The surface covered by the binder was mostly helical, with a strand along one edge and charged side chains beside a hydrophobic patch. It belonged to a type II toxin-antitoxin system RelE/ParE family toxin from Gemmatimonas sp., and the binder was a nanobody, numbered sequentially along its chain. All structures and changes in binding were predicted, not measured.

Target: MALIAEFHPEARAEFDAAMEYYELVRPRLGSAFLAEVQAATAYAQRLPQAGAPVSDDLRRTFIRRFPYYLLYATEATRIYILAVAHFRRRPGYWRSRSGA

Starting nanobody, the first parent sequence: EVQLVESGGGLVQPGGSLRLSCAASGFRFFMSDMSWVRQAPGKGLEWIGRISVLGTINYNPSLKSLVTISRDNSKNTLYLQMNSLRAEDTATYYCARDSYRFGSRRPYEIDYWGQGTTVTVSS

Predicted starting complex, target first:
């Protein structure tokens, strides 16, 4: 069974902000960021255990070409993406998003 | 200027299938959430579903088994695949740009509509 991908509202906001920023930097950079986020998401959907462990129930996978990673939890029918996180954000800033 | 142009409507037999297309221009399509909405003759608007920038899809639960929404950002095109059509699916089908606002009580708001394409399901 394929896992569906769902994004926490704050993760969606982080993605939107980054995509908008990159598209303002130069044409097609925002669409490139989208493509790399989609590729990382698909990878996590296919191989949820391949992501680097962050905690007992959280894993991360890097987004190619950009200084971001996806932080996600694996659930029975979905991966739940808690953050689209810039490398410079404090580790664990997403903790309030988990545990529901 | 924003333009949304639906196509692919027409007459189809009951049990048939139809794919509608919506060509988008005048905005950055890949950065927008998109929705399909329909209106049967003499009835109100019925939301069909939304596909996000990230490709996640939310369907109206009552229509979920009948429709598939997809998008092709390289062609600036939104699609609606409809299967096993019935007379009650006769409607005008609208493509819509569905703006997301983080933190709002109503995070989604349709801010632009196409002109619609008409689907008639009749034997």
């Amino acid at each position: 069974m394929a896992l569906i991908a769902e994004f926490h509202p704050e993760a969606r906001a982080e993605f939107d902000a980054a995509m908008e920023y990159y598209e303002l930097v130069r044409p097609r950079l925002g669409s490139a960021f989208l493509a790399e986020v989609q590729a990382a998401t698909a990878y996590a959907q296919r191989l949820p255990q391949a992501g680097a462990p962050v905690s007992d129930d959280l894993r991360r996978t890097f987004i190619r070409r950009f200084p971001y990673y996806l932080l996600y939890a694996t659930e029975a029918t979905r991966i739940y993406i808690l953050a689209v996180a810039h490398f410079r954000r404090r580790p664990g800033y997403w903790r309030s998003r988990s545990g529901a | 200027e924003v333009q949304l142009v639906e196509s692919g409507g027409g007459l189809v037999q009951p049990g048939g299938s139809l794919r509608l297309s919506c060509a988008a221009s005048g905005f950055r399509f890949f950065m927008s959430d998109m929705s399909w909405v329909r209106q049967a003759p003499g009835k109100g608007l019925e939301w069909i579903g939304r596909i996000s920038v990230l490709g996640t899809i939310n369907y109206n639960p009552s229509l979920k088994s009948l429709v598939t929404i997809s998008r092709d950002n390289s062609k600036n095109t939104l699609y609606l695949q409809m299967n096993s059509l019935r007379a009650e699916d006769t409607a005008t089908y609208y493509c819509a740009r569905d703006s997301y606002r983080f933190g709002s009580r109503r995070p989604y708001e349709i801010d632009y509509w196409g002109q619609g394409t008409t689907v008639t399901v009749s034997s």

The Phe30→Arg, Thr56→Asn, Tyr100→Phe mutant was predicted to lose much of its affinity. In the parent sequence, Phe30 in CDR1 lay against target Met19, Glu23, Gly30, Ser31 and Leu34, Thr56 in CDR2 grazed the strand, and Tyr100 in CDR3 rested on target Arg12. The mutant could not be placed reliably, possibly because a charge suited the methionine and leucine patch poorly.

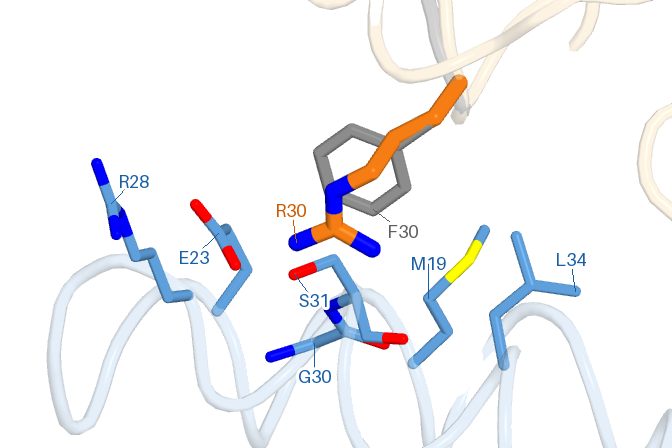
Phe30→Arg, overlaid on the parent pose near target Met19 and Leu34, with the old side chain gray, the new orange and target residues blue. Only one of the repeated predictions is pictured each time, with dashes for its possible hydrogen bonds; a bond that most other predictions lack is treated as absent in the text.

Val53→Gln with Tyr100→Thr severely impaired modelled binding. Val53 in CDR2 had touched target Phe15, Met19 and Leu34, unlikely partners for a polar amide, while threonine probably lacked the reach to cover target Arg12. No dependable pose emerged to test either idea.

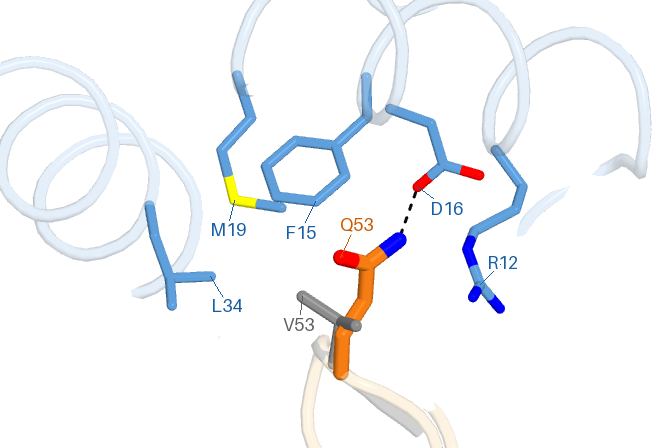
Val53→Gln beside target Phe15, Met19 and Leu34.

With Arg28→Lys, Val53→Pro and Phe102→Tyr, the nanobody was expected to bind better. Lys28 in CDR1 kept arginine's contact with target Glu23 and added a salt bridge. Pro53 only brushed the target, but neighbouring Leu54 gained target Leu34 and Val37, suggesting that the rigid proline helped seat the loop. Tyr102 in CDR3 covered target Pro9, Glu10 and Ala13, as phenylalanine had. Their contributions were inseparable, and all three entered the parent sequence.

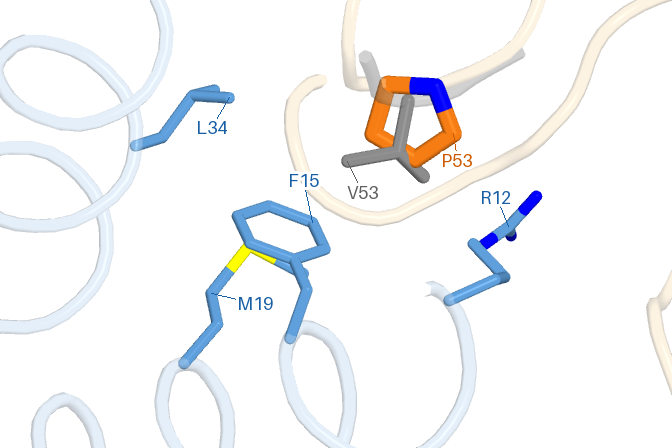
Val53→Pro beside target Arg12, Phe15, Met19 and Leu34.

For the Pro53→Ile, Leu54→Phe mutant, the computed interaction suffered badly. Leu54 had fitted among target Phe7, Phe15, Leu34 and Val37. Both replacements were hydrophobic, yet no convincing complex formed, so added bulk or a changed loop shape may have been responsible.

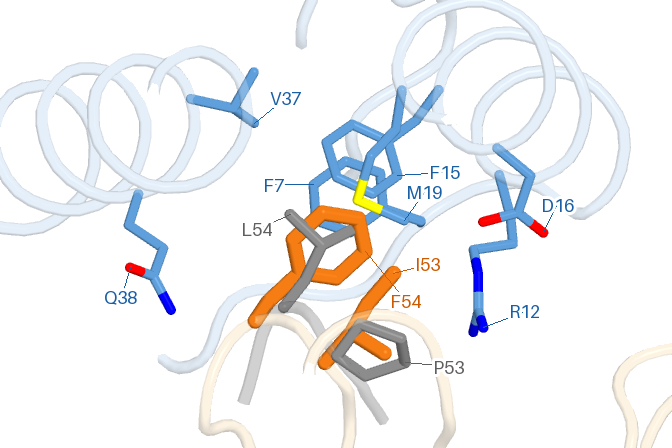
Pro53→Ile and Leu54→Phe near target Phe7, Phe15 and Val37.

Once Phe30→Ile and Met31→Tyr were made, the predicted interaction was severely undermined. Phe30's broad ring gave way to a branched chain, and flexible Met31, which had lain on target Met19 and Glu20, to a rigid ring. The pose became uncertain, perhaps because CDR1 no longer matched the helical surface.

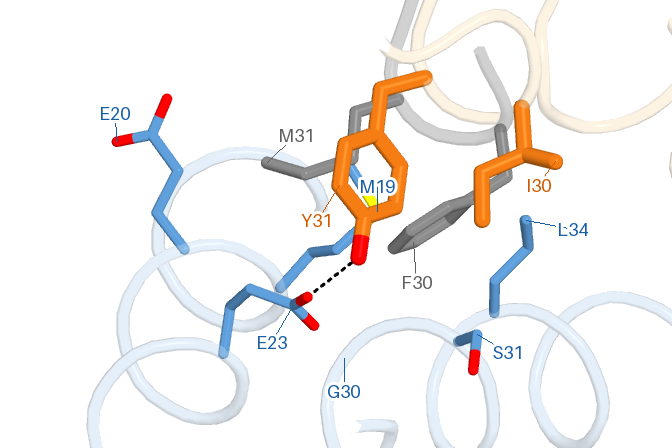
Phe30→Ile and Met31→Tyr near target Met19, Glu20 and Leu34.

In the presence of Met31→Trp and Thr56→Tyr, modelled binding appeared greatly diminished. Trp31 kept target Met19 and Glu20, reached target Glu23 and hydrogen-bonded to target Asp16. Tyr56 settled against target Phe7, which threonine had only grazed. These richer contacts did not explain the loss.

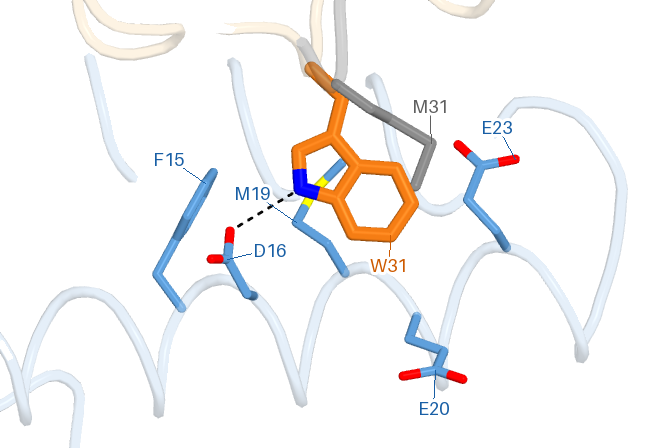
Met31→Trp beside target Asp16, Met19, Glu20 and Glu23.

The Met31→Leu, Tyr102→Phe mutant was predicted to lose affinity heavily. Neither position's former contacts could be confirmed, since its placement was unreliable. Phe102 had packed adequately in the starting nanobody, which cast some suspicion on branched leucine against target Met19 and Glu20, although the missing hydroxyl could also have mattered.

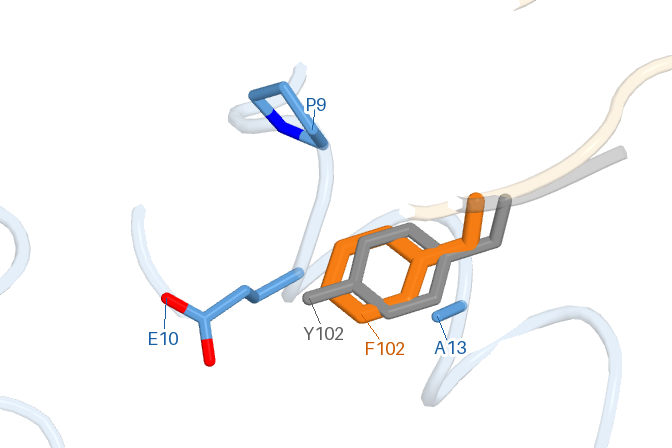
Tyr102→Phe beside target Pro9, Glu10 and Ala13.

Phe30→Glu with Tyr102→Ala sharply impaired computed binding. Both interface rings were removed, and no trustworthy pose remained. Glutamate would have brought a negative charge near target Glu23, and alanine was probably too small to cover target Pro9, Glu10 and Ala13.

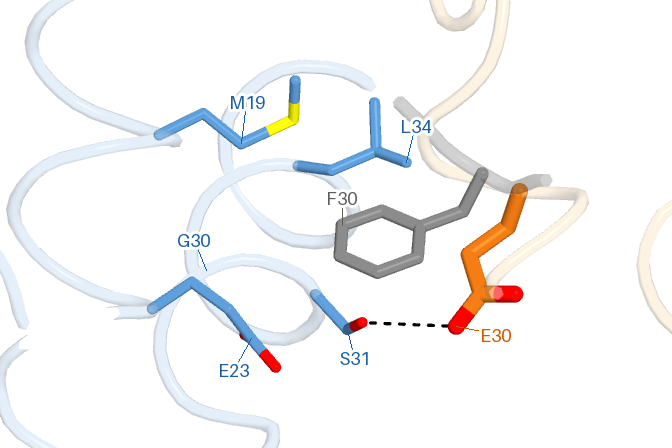
Phe30→Glu beside target Met19, Glu23 and Leu34.

Given Gly55→Leu and Glu109→Thr, the nanobody was expected to bind better. Leu55 in CDR2 lightly touched target Gln38, where glycine had made no lasting contact, while position 109 in CDR3 had no stable partner before or after. Binder Met31 gained target Glu23, and binder Leu54 lost target Leu34. These small shifts offered no clear explanation. Both substitutions joined the parent sequence.

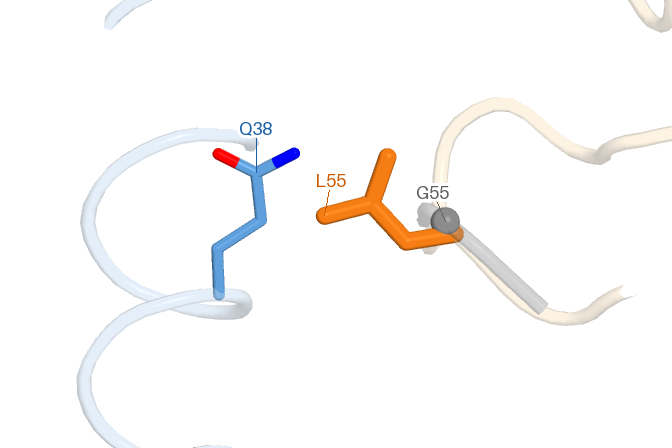
Gly55→Leu beside target Gln38.

For the double reversion Lys28→Arg and Pro53→Val, the predicted interaction suffered. Val53 regained target Phe15, Met19 and Leu34, but the backbone hydrogen bond that Pro53 now made to target Gln38 disappeared. Arg28 merely skimmed target Glu23, without the salt bridge, and binder Met31 lost that residue too. The recovered packing seemed insufficient to repay these losses, and lysine and proline stayed.

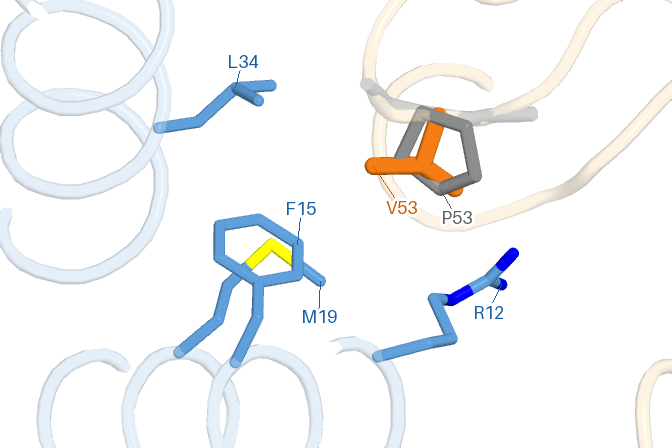
Pro53→Val beside target Phe15, Met19 and Leu34.

Once Ser52→Phe and Tyr100→Val were introduced, the modelled interaction was greatly weakened. Ser52 in CDR2 had just reached target Arg12, on which Tyr100 lay. A ring in serine's place may have crowded that arginine while valine uncovered it, though no reliable structure was available to show this.

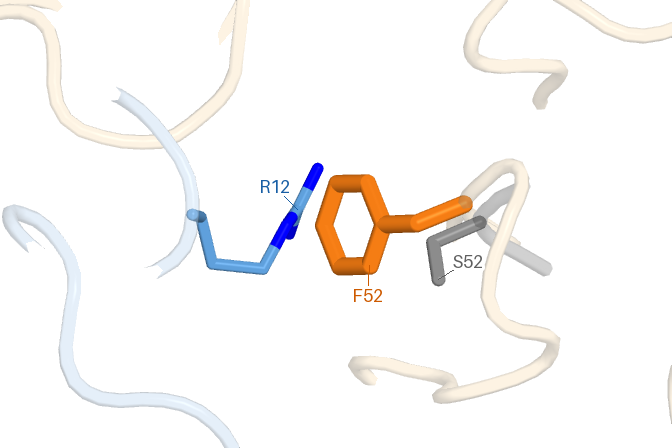
Ser52→Phe beside target Arg12.

With Phe30→Tyr and Tyr100→Leu present, predicted binding appeared much diminished. Tyr30 hydrogen-bonded to target Glu23 and kept target Met19 and Ser31, but lost target Gly30 and Leu34, as though the hydroxyl had drawn the ring off its patch. Leu100 still lay on target Arg12, now joined by binder Pro53, while binder Met31 lost target Glu20. Either substitution could have carried the cost.

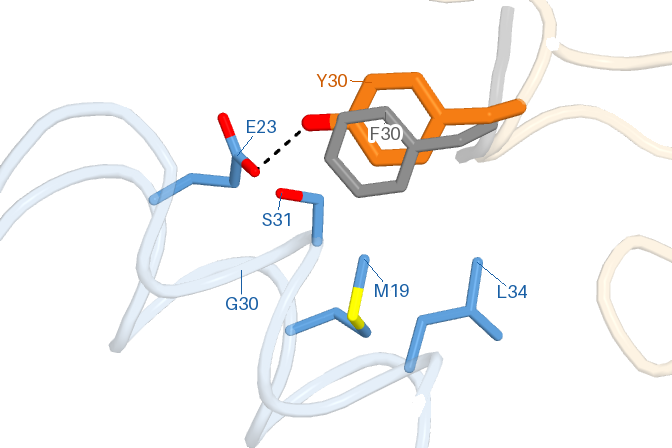
Phe30→Tyr beside target Met19, Glu23, Gly30, Ser31 and Leu34.

The Asp33→Asn, Arg105→Tyr mutant was computed to have far lower affinity. Asp33 in CDR1 had formed a salt bridge with target Arg12, whereas Arg105 in CDR3 had no persistent contact. Neutralising the aspartate was therefore the likelier, though unproven, reason that no settled pose was found.

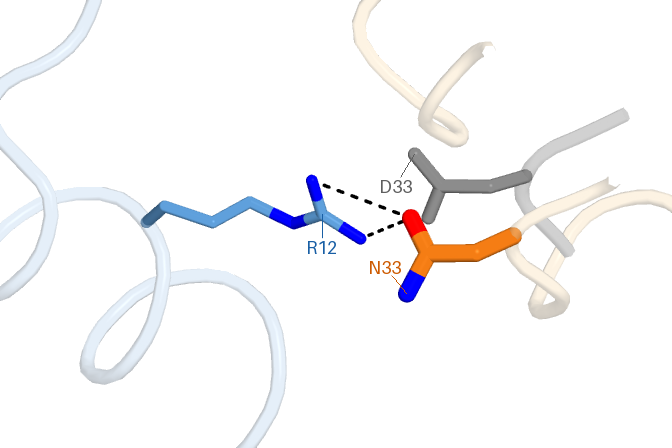
Asp33→Asn beside target Arg12.

Ser32→Tyr with Ser99→Val improved predicted binding. Neither position, in CDR1 and CDR3 respectively, held a lasting target contact before or after, and binder Met31 lost target Glu23. The contacts thus did not account for the gain, although larger side chains might have steadied the loops. Both were carried into the parent sequence.

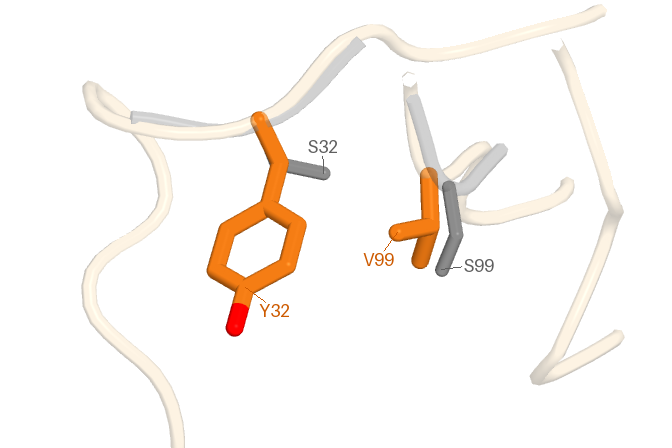
Ser32→Tyr and Ser99→Val, with no target residue close enough to draw.

With Lys28→Tyr, Leu54→Arg and Tyr102→Gly, the nanobody was expected to bind far worse. The substitutions removed the charge paired with target Glu23, introduced one where leucine had met target Phe7, Phe15 and Val37, and stripped away the ring over target Pro9. Any of these could have explained the unresolved pose.

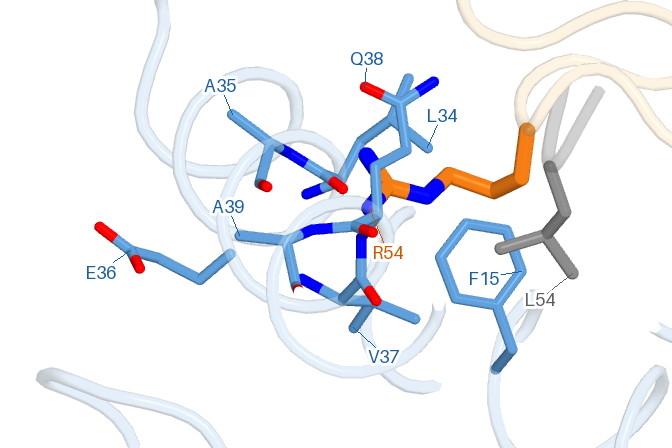
Leu54→Arg, overlaid on the parent pose near target Phe15, Leu34 and Val37.

For the Ser52→Gln, Leu54→Trp, Tyr102→Arg mutant, the modelled interaction suffered severely. It had no credible placement. Tryptophan may have overfilled leucine's hydrophobic site, glutamine may have crowded target Arg12, and arginine probably replaced the aromatic packing on target Pro9 and Ala13 poorly.

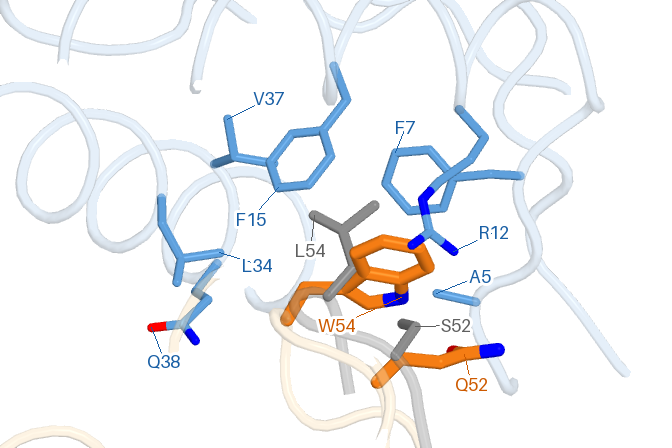
Ser52→Gln and Leu54→Trp near target Phe7, Arg12, Phe15 and Val37.

Once Met31→Val and Leu54→Phe were made, the predicted interaction was heavily undermined. Valine offered less reach toward target Met19 and Glu20, and phenylalanine again added bulk beside target Phe7, Phe15 and Val37. With the pose in doubt, both explanations remained inferences.

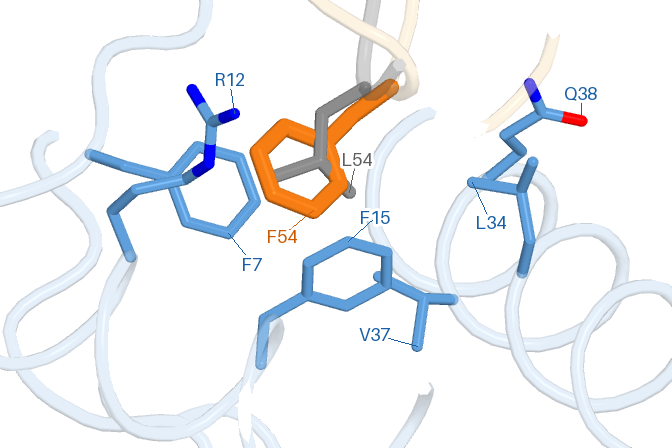
Leu54→Phe beside target Phe7, Phe15 and Val37.

The best design overall carried Arg28→Lys, Ser32→Tyr, Val53→Pro, Gly55→Leu, Ser99→Val, Phe102→Tyr and Glu109→Thr. It was predicted to bind far better than the starting nanobody, through a confidently modelled interface.

Final nanobody: EVQLVESGGGLVQPGGSLRLSCAASGFKFFMYDMSWVRQAPGKGLEWIGRISPLLTINYNPSLKSLVTISRDNSKNTLYLQMNSLRAEDTATYYCARDVYRYGSRRPYTIDYWGQGTTVTVSS

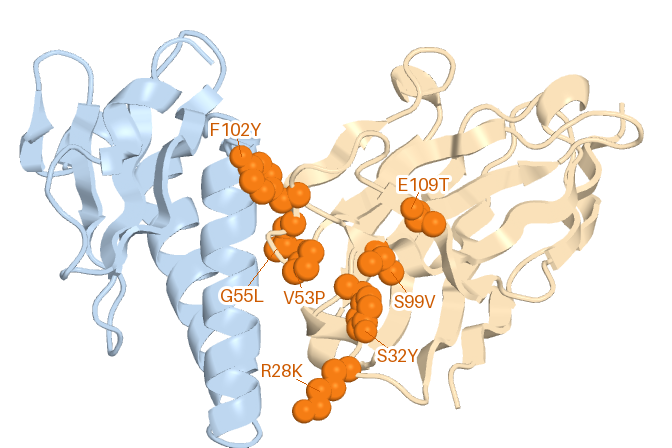
The final complex, with the target pale blue, the binder pale orange and side chains differing from the start as orange spheres.

Because every mutant combined substitutions, preferences at single positions remained inferred. The predictions favored a closely fitted hydrophobic core: phenylalanine at binder position 30 against target Met19 and Leu34, flexible methionine at 31 over target Met19 and Glu20, and leucine at 54 among target Phe7, Phe15 and Val37, with small Thr56 alongside. Around it they favored Lys28 pairing with target Glu23, Asp33 and aromatic Tyr100 engaging target Arg12, the Pro53 backbone bonding to target Gln38, and Tyr102 covering target Pro9, Glu10 and Ala13. Gains also accompanied substitutions at 32, 55, 99 and 109, on or beyond the interface rim. The predictions argued against charges in the core, larger residues at 52 or 54, neutralising Asp33, and replacing Phe30, Met31 or the CDR3 contact tyrosines, even with similar residues or ones that added contacts.